# Antibody Fv variants against a Streptomyces ANTAR domain-containing protein

The target was an ANTAR domain-containing protein from Streptomyces, or possibly one domain of it.

Target sequence (residues cited without a prefix): MTQTQSPQHTPDPLDRAAARIAALEARNDQLRQAMRSHAVVDQAIGVLIAIARIGPEQGWEVLREVSQHANIKLRQVAEEIIAWPRTGELRPAVRAVLRRRLDLDDCRRVPWWCAGPPGSGTAGRGGR

Starting Fv (H: for heavy and L: for light, each chain numbered sequentially): VH: QVQLQESGAGLVKPSETLSLTCGVAGGSISGYYWSWIRQPPGKGLEWIGEISGSGSPFYNPSLKSRVTISVDTSKSQFSLKLSSVTAADTAVYYCARLAHSLGYSAYFDYWGQGTLVTVSS VL: DIQMTQSPSILSASVGDRVTITCRASQSIDDDLAWYQQKPGKAPTLVIYDASILQSGVPSRFSGTESGTEFTLTISSLQPDDFATYYCQQGSLWPFTFGQGTKLEIK

A model of the two together, with the target as the first chain:
Amino acid sequence: MTQTQSPQHTPDPLDRAAARIAALEARNDQLRQAMRSHAVVDQAIGVLIAIARIGPEQGWEVLREVSQHANIKLRQVAEEIIAWPRTGELRPAVRAVLRRRLDLDDCRRVPWWCAGPPGSGTAGRGGR
Amino acid sequence: QVQLQESGAGLVKPSETLSLTCGVAGGSISGYYWSWIRQPPGKGLEWIGEISGSGSPFYNPSLKSRVTISVDTSKSQFSLKLSSVTAADTAVYYCARLAHSLGYSAYFDYWGQGTLVTVSS
Amino acid sequence: DIQMTQSPSILSASVGDRVTITCRASQSIDDDLAWYQQKPGKAPTLVIYDASILQSGVPSRFSGTESGTEFTLTISSLQPDDFATYYCQQGSLWPFTFGQGTKLEIK
């Protein structure tokens, strides 16, 4: 008379523990990826703060409006803005929103914008 | 403990303007985006538009010509006006708060109870 | 606009079943996908955001996964409280859009 252990009816405690660890590791990886994506957006806000001399909340609103009106994902807008001080390049739709929202034609606030595009201001200077 | 509550007339005549107010309690209206979302009876959800606590709105292009959303921070309220309504605008109207994820994706973490607005002569 | 297509439209299941609801985006939305539960006469409530992260207070029997533009909500062991309509929603580009819904009903 077989009595106690019917493995087919009782999940192995070690298998359940392994499944929980795997689930926690997957969630940890997802949270780490989300943190990196959040950092990209925060970095773009930092660029807007520095270049346009605006507050963080206004920087966030501007970034979001660029995404809305240009119909470009927020992360892609953020990446373009992060590169902008180095490249001098912005898509026309992104540039149009930034120009309007940040009053970029005011050279006292955004000297780089008024100094001109890449090749006149940043190319060949050693990348600062 | 943010709480949202819609209010306004439940019956609107065709060609007139639907007007609703959402009261926000238990939290600041500043620092968040606030949305209107509607659901025709027995059907799915449609995002109407949003407004920031600072008053910057953005509307669903399908409704943009008829929609106005505004905010009154002193009353902790935001509002919806939808002009030139037809029977197609009959729906339950929800106000909702837009949350930020760690990656800044958009989702709605707090919703009002919803209010049915019927467009009928 | 990004179109969100849910399947099935109606799903009949029994308490204890494992159920799966699928949502497909018409273009890439990364992980910018939320799932909502709605009971009759009530507002939607958030279940999952960022494709796979459970909202606070949601039971661990709910899970979300993604593969490309397909997203899946799974309930591992269906409970009586889980019979409701479920909606997916993309939060990647304006205007934000919802799937047409999946009604999960008792068999």

Every statement about binding rests on a computed assessment of a predicted structure, and nothing was measured.

1. The first round combined H:Y33H, L:S28T and L:D30R, and predicted affinity fell sharply. In the starting design, H:Y33 had rested against target R64, L:S28 had hydrogen-bonded to K73, and L:D30 had formed salt bridges with K73 and R75. The variant could not be placed reliably on the target. An arginine facing those basic residues may have been repelled, though its effect could not be separated from the other substitutions. The start remained the working design.

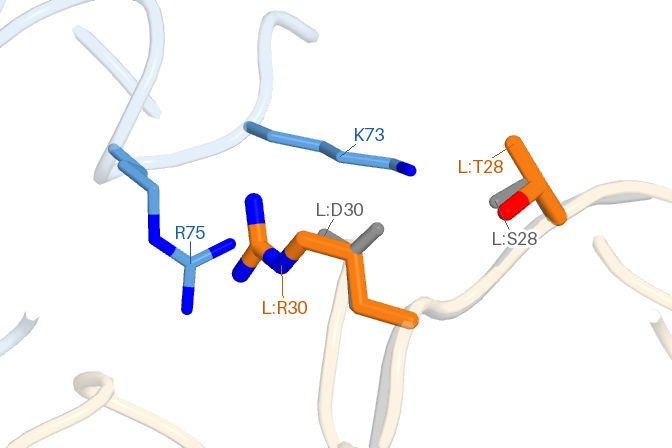
L:D30R and L:S28T laid onto the earlier pose near target K73 and R75, with old side chains in gray, new ones in orange and target residues in blue. Dashes in these pictures mark polar contacts in a single prediction; the text follows the consensus of the predictions, so the two can differ.

2. H:S52H, L:D30L and L:F96Y were together predicted to impair binding severely, and no dependable complex emerged. H:S52 had only grazed E61, and L:F96 had made no lasting contact. The clearest loss was therefore the charge on L:D30, since leucine cannot pair with K73 or R75, although the larger side chains elsewhere could also have interfered.

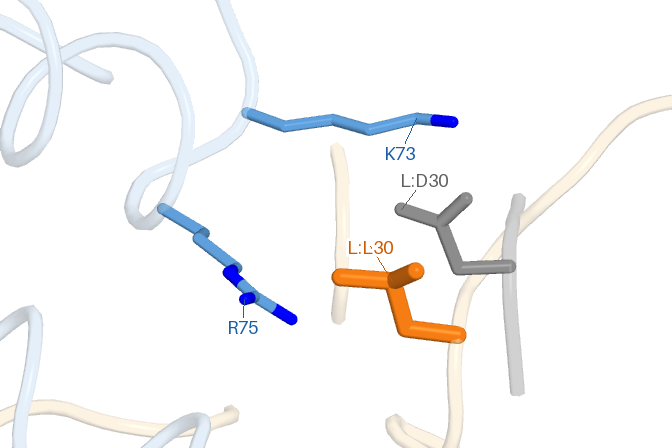
L:D30L with target K73 and R75.

3. With H:F58S, H:G103S and L:W94F, predicted affinity rose. H:S58 hydrogen-bonded to Q68 where the phenylalanine had packed, and H:S103 settled against A34, whereas glycine had only brushed H38. The smaller ring of L:F94 kept Q68 but gave up R64. Elsewhere, H:H100 gained packing and a hydrogen bond with R64, and L:D50 gained a backbone hydrogen bond with Q30. The added polar contacts may have helped, but no single substitution could be credited. This variant became the working design.

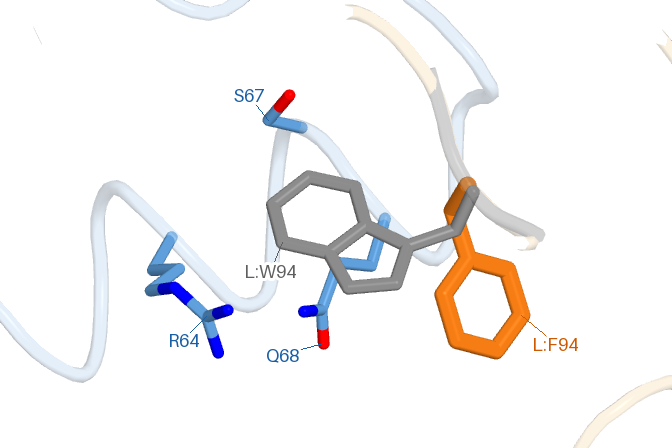
L:W94F with target R64, S67 and Q68.

4. The next round introduced H:Y104P, L:S28R and L:S52Q, bringing a large fall in predicted affinity. H:Y104 had sat among H38, V41, W60 and L74 while hydrogen-bonding to D42. L:S28 had made a backbone hydrogen bond with K73, and L:S52 had bonded to Q30. The variant had no trustworthy pose. Proline offers neither an aromatic ring nor a hydroxyl and restricts the backbone, so disruption of CDR-H3 was a plausible cause.

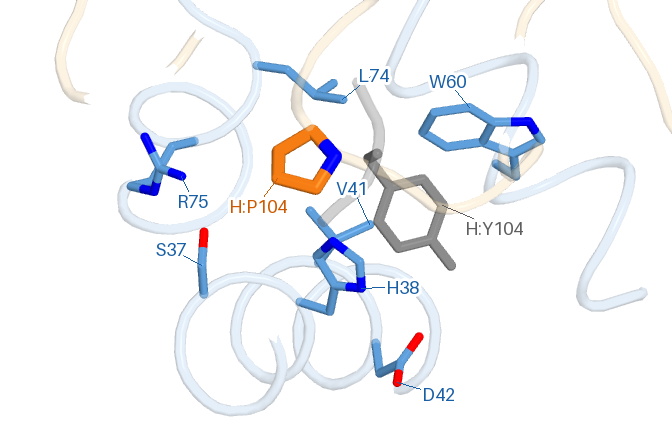
H:Y104P with surrounding target residues, including H38, V41, D42, W60 and L74.

5. Predicted affinity dropped steeply under H:E50L, H:L102S and L:L93Q, and the binding geometry became uncertain. H:E50 had formed a salt bridge with R64. H:L102 had lain against A34, M35 and H38, and L:L93 against I72 and K73. The round put a nonpolar group where a charge had paired and polar groups where leucines had packed, and any of these mismatches could have contributed.

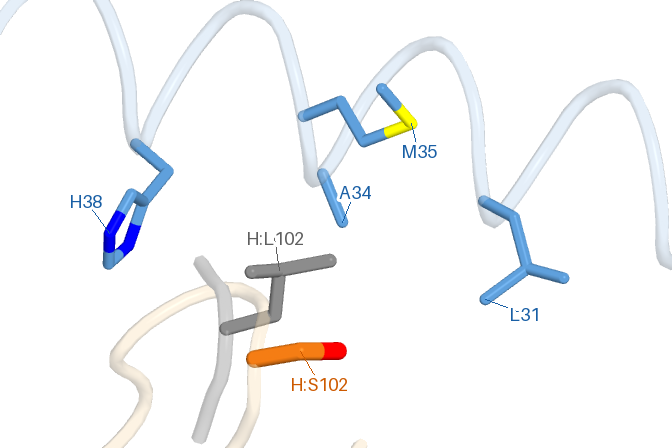
H:L102S laid onto the earlier pose beside target L31, A34, M35 and H38.

6. The pair H:L102M and L:D30Q was predicted to impair binding. Methionine preserved the packing with A34 and M35 and the backbone hydrogen bond with H38, but no longer packed against that histidine. Neutral L:Q30 only skimmed K73, with which the aspartate had formed a salt bridge. New contacts from H:Y33 to W60 and from H:Y104 to H38 apparently did not compensate, and neither substitution was kept.

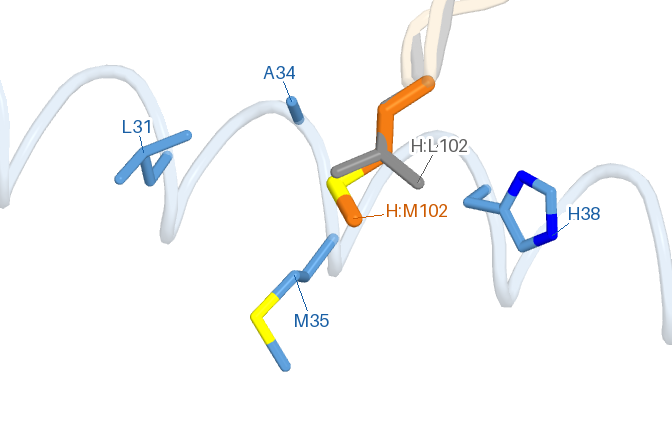
H:L102M with target L31, A34, M35 and H38.

7. H:Y33F, H:Y104W and L:S52F came next, and predicted affinity fell far below that of the working design. No credible pose was available to inspect. Each substitution removed a hydroxyl: H:Y104 had hydrogen-bonded to D42 and L:S52 to Q30, while H:Y33 had packed against R64. Tryptophan may also have been too bulky for the tyrosine's site. Keeping both heavy-chain positions aromatic was not enough in this combination.

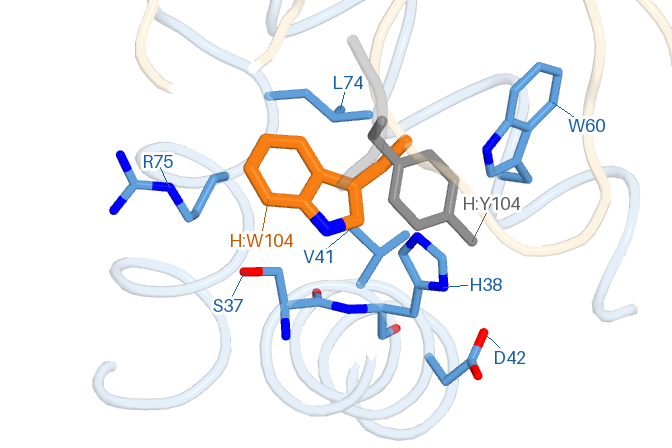
H:Y104W with nearby target residues, including H38, V41, D42, W60 and L74.

8. Combining H:Y33I with H:H100E was predicted to impair binding greatly. Isoleucine still packed against R64, but H:E100 made no stable contact, whereas the histidine had lain against W60 and R64 and hydrogen-bonded to the latter. The backbone bond between L:D50 and Q30 also disappeared. An acid near an arginine might look attractive, yet no salt bridge formed, perhaps because the carboxylate was poorly positioned.

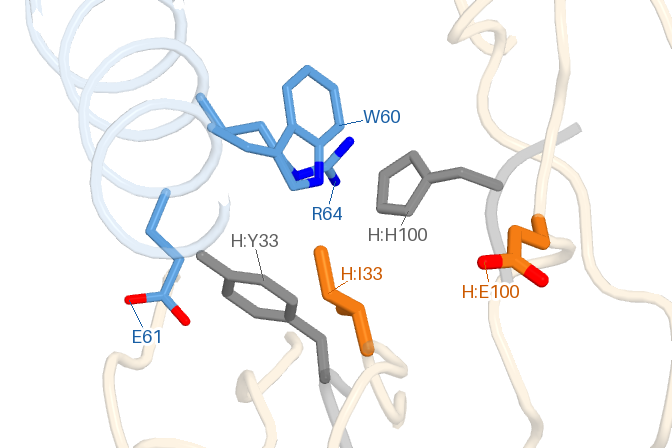
H:Y33I and H:H100E with target W60, E61 and R64.

9. H:S58F and L:F96L left predicted affinity essentially unchanged. The restored phenylalanine exchanged a hydrogen bond to Q68 for packing against Q68 and H69, while L:L96 lost the faint contact its predecessor had made with R64. H:G31 gained a backbone hydrogen bond with E57, and H:H100 stopped packing against R64. Gains and losses may have cancelled, and the round 3 variant stayed as the working design.

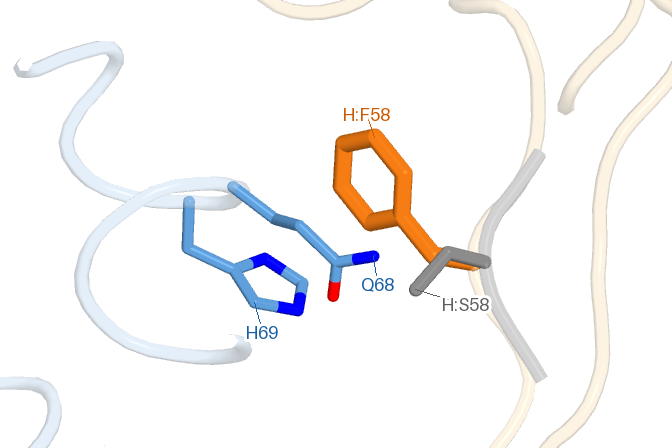
H:S58F with target Q68 and H69.

10. When H:L102E and L:I53E were introduced, predicted affinity fell. H:E102 retained the backbone hydrogen bond with H38 but none of the leucine's packing, and L:E53 lost the isoleucine's contact with R27. H:S103 also left A34, and both L:D50 and L:S52 lost their bonds with Q30. This stretch of the target seemed to prefer nonpolar partners to carboxylates, which are costly to remove from water.

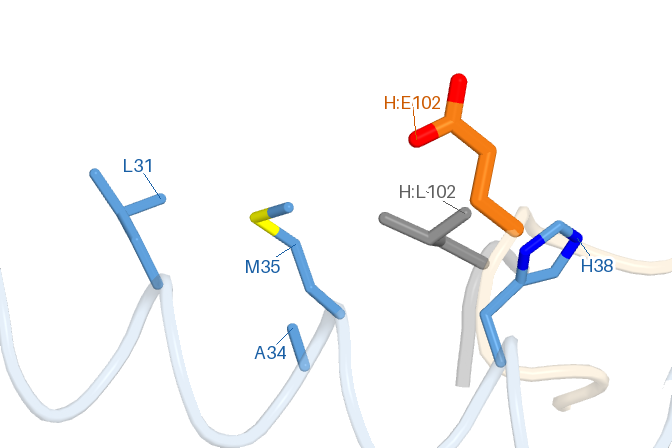
H:L102E with target L31, A34, M35 and H38.

11. H:Y33Q with H:Y104R was predicted to impair binding heavily, leaving no convincing placement of the Fv. Both tyrosines gave way to flexible polar side chains, removing the rings that had met R64 and the site around V41, W60 and L74. Arginine could in principle have paired with D42, but its charge probably suited those nonpolar neighbours poorly. The share of each substitution remained unknown.

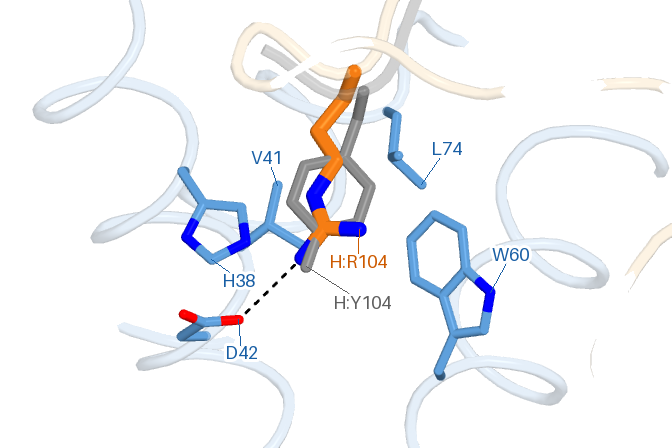
H:Y104R with target H38, V41, D42, W60 and L74.

12. H:Y33N and L:F96K lowered predicted affinity. The short asparagine scarcely reached R64, and L:K96 only brushed Q68, where phenylalanine had brushed R64. H:H100 lost both its packing and its hydrogen bond with R64, and L:D50 lost its bond with Q30, although H:Y104 gained one to H38. A looser enclosure of R64, possibly worsened by a nearby positive charge, was a reasonable explanation.

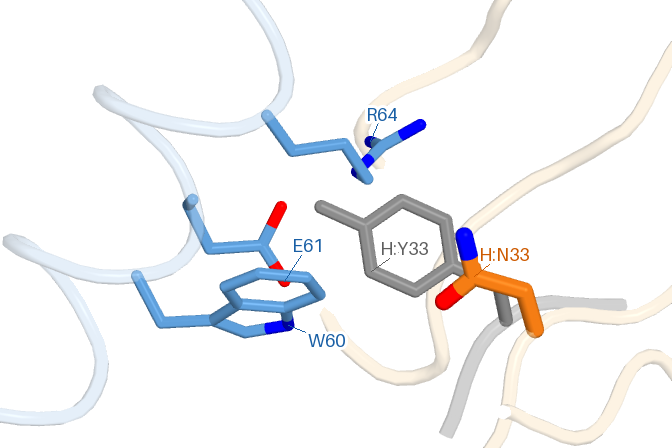
H:Y33N with target W60, E61 and R64.

13. This round tested H:H100W and L:S92Y, which were predicted to impair binding. Tryptophan still packed against W60 and R64 but lacked the histidine's hydrogen bond. L:Y92 lay against K73, which serine had hardly reached, and K73 formed a salt bridge with L:D32 while losing its bonds with L:S28 and L:D30. H:Y104 switched its hydrogen bond from D42 to H38. The extra bulk appeared to rearrange polar contacts at a net cost.

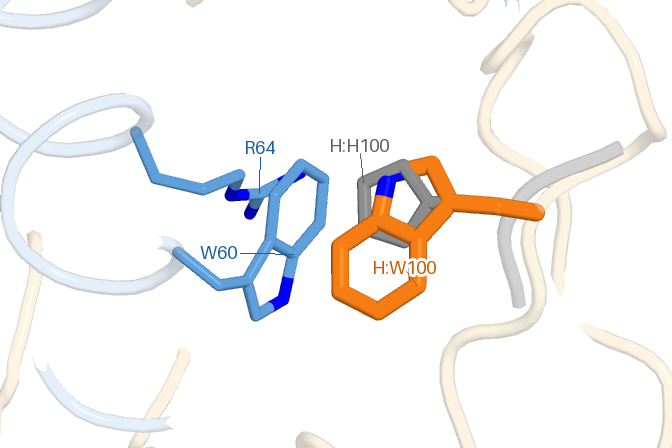
H:H100W with target W60 and R64.

14. H:S58F, now paired with H:A106F, was predicted to improve binding. H:F58 again replaced the hydrogen bond to Q68 with packing against Q68 and H69. H:F106 reached W60, R64 and L74, where alanine had made no lasting contact. L:F94 gained packing with S67, while H:H100 lost its hold on W60 and R64. Since the earlier round containing H:S58F had been neutral, the new CDR-H3 ring was the likelier contributor, though it was never tested alone. Both substitutions entered the working design.

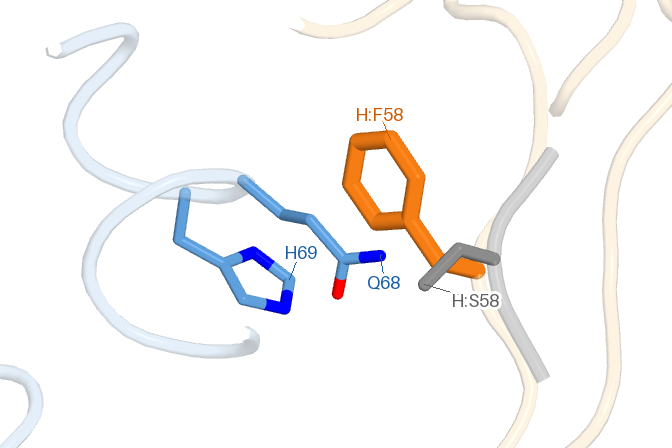
H:S58F beside target Q68 and H69.

15. H:E50Y, H:S52E and H:F58I sent predicted affinity far below that of the new working design. H:Y50 kept a hydrogen bond to Q68 but lost the salt bridge with R64, which passed to H:E52. H:I58 contacted Q68 without H69. H:S54 lost its bond to E61, and H:F106 came away from W60 and L74. New contacts from H:L102 to H38 and from L:D32 to K73 did not rescue the variant, suggesting that a relocated charge pair could not make up for the disturbed fit.

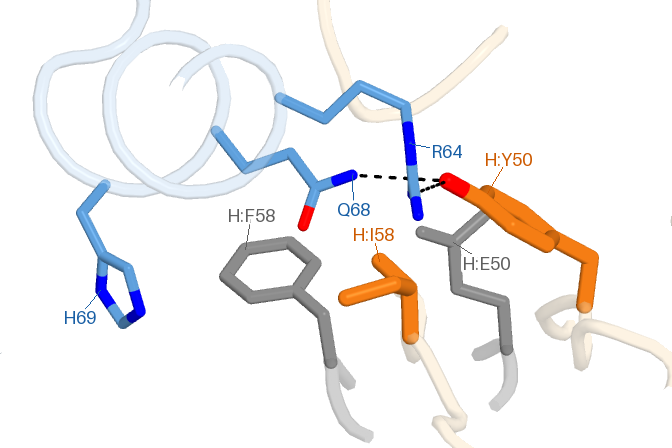
H:E50Y and H:F58I with target R64, Q68 and H69.

16. With H:L98A, H:L102G and H:S103G, predicted affinity declined. H:A98 lost a marginal contact with R64. Both glycines gave up packing against A34: H:G102 only grazed S37, H38 and V41, while H:G103 made a backbone hydrogen bond with W60. H:Y33 and H:H100 gained packing with W60, but H:Y104 traded H38 and W60 for R75, and H:F58 lost H69. A more flexible loop may have seated the tyrosine less well. The working design was retained.

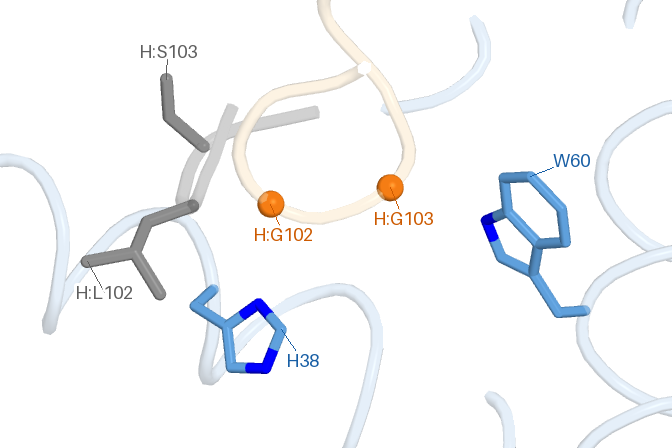
H:S103G and H:L102G near target H38 and W60, with the old binder laid onto the new pose.

The best design overall came from round 14: VH: QVQLQESGAGLVKPSETLSLTCGVAGGSISGYYWSWIRQPPGKGLEWIGEISGSGSPFYNPSLKSRVTISVDTSKSQFSLKLSSVTAADTAVYYCARLAHSLSYSFYFDYWGQGTLVTVSS VL: DIQMTQSPSILSASVGDRVTITCRASQSIDDDLAWYQQKPGKAPTLVIYDASILQSGVPSRFSGTESGTEFTLTISSLQPDDFATYYCQQGSLFPFTFGQGTKLEIK

It differed from the start by H:G103S, H:A106F and L:W94F, with H:F58 restored. Its predicted affinity was far higher than the start's, and its interface was modelled with moderate confidence.

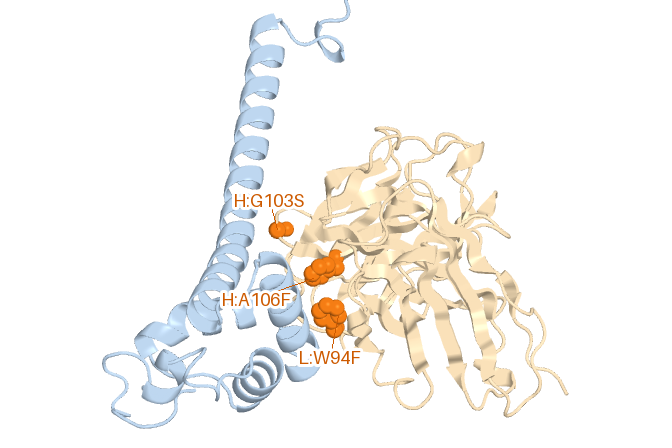
The whole final complex, with the target in pale blue, the binder in pale orange and side chains that differ from the start as orange spheres.

The predictions favored aromatic CDR-H3 side chains against the target's W60 and L74. Tyrosine at H:104 also covered H38 and V41 and hydrogen-bonded to D42, while phenylalanine at H:106 extended the packing to R64. Leucine at H:102 and serine at H:103 lay against A34. Around R64 and Q68, the preferred arrangement was an acid at H:50 accompanied by the rings of H:Y33, H:F58 and L:F94, although serine was also workable at H:58. H:S54 bonded to E61, while L:L93 packed against I72 and K73 and L:S28 made a backbone bond with K73. Aspartate remained the safest choice at L:30, since every variant replacing it fared worse, though its salt bridges were not among the final contacts.

The predictions disfavored variants that replaced H:Y104, H:Y33 or H:E50, put polar residues or glycine at H:102, or added positive charge near K73 and R75. Variants with methionine at H:102, or glutamate or tryptophan at H:100, also lost ground. Every round changed several residues, so these preferences were inferences from combinations. Overall, the predictions favored adding aromatic packing around W60, R64 and L74 while preserving the salt bridge to R64 and the hydrogen bond to D42.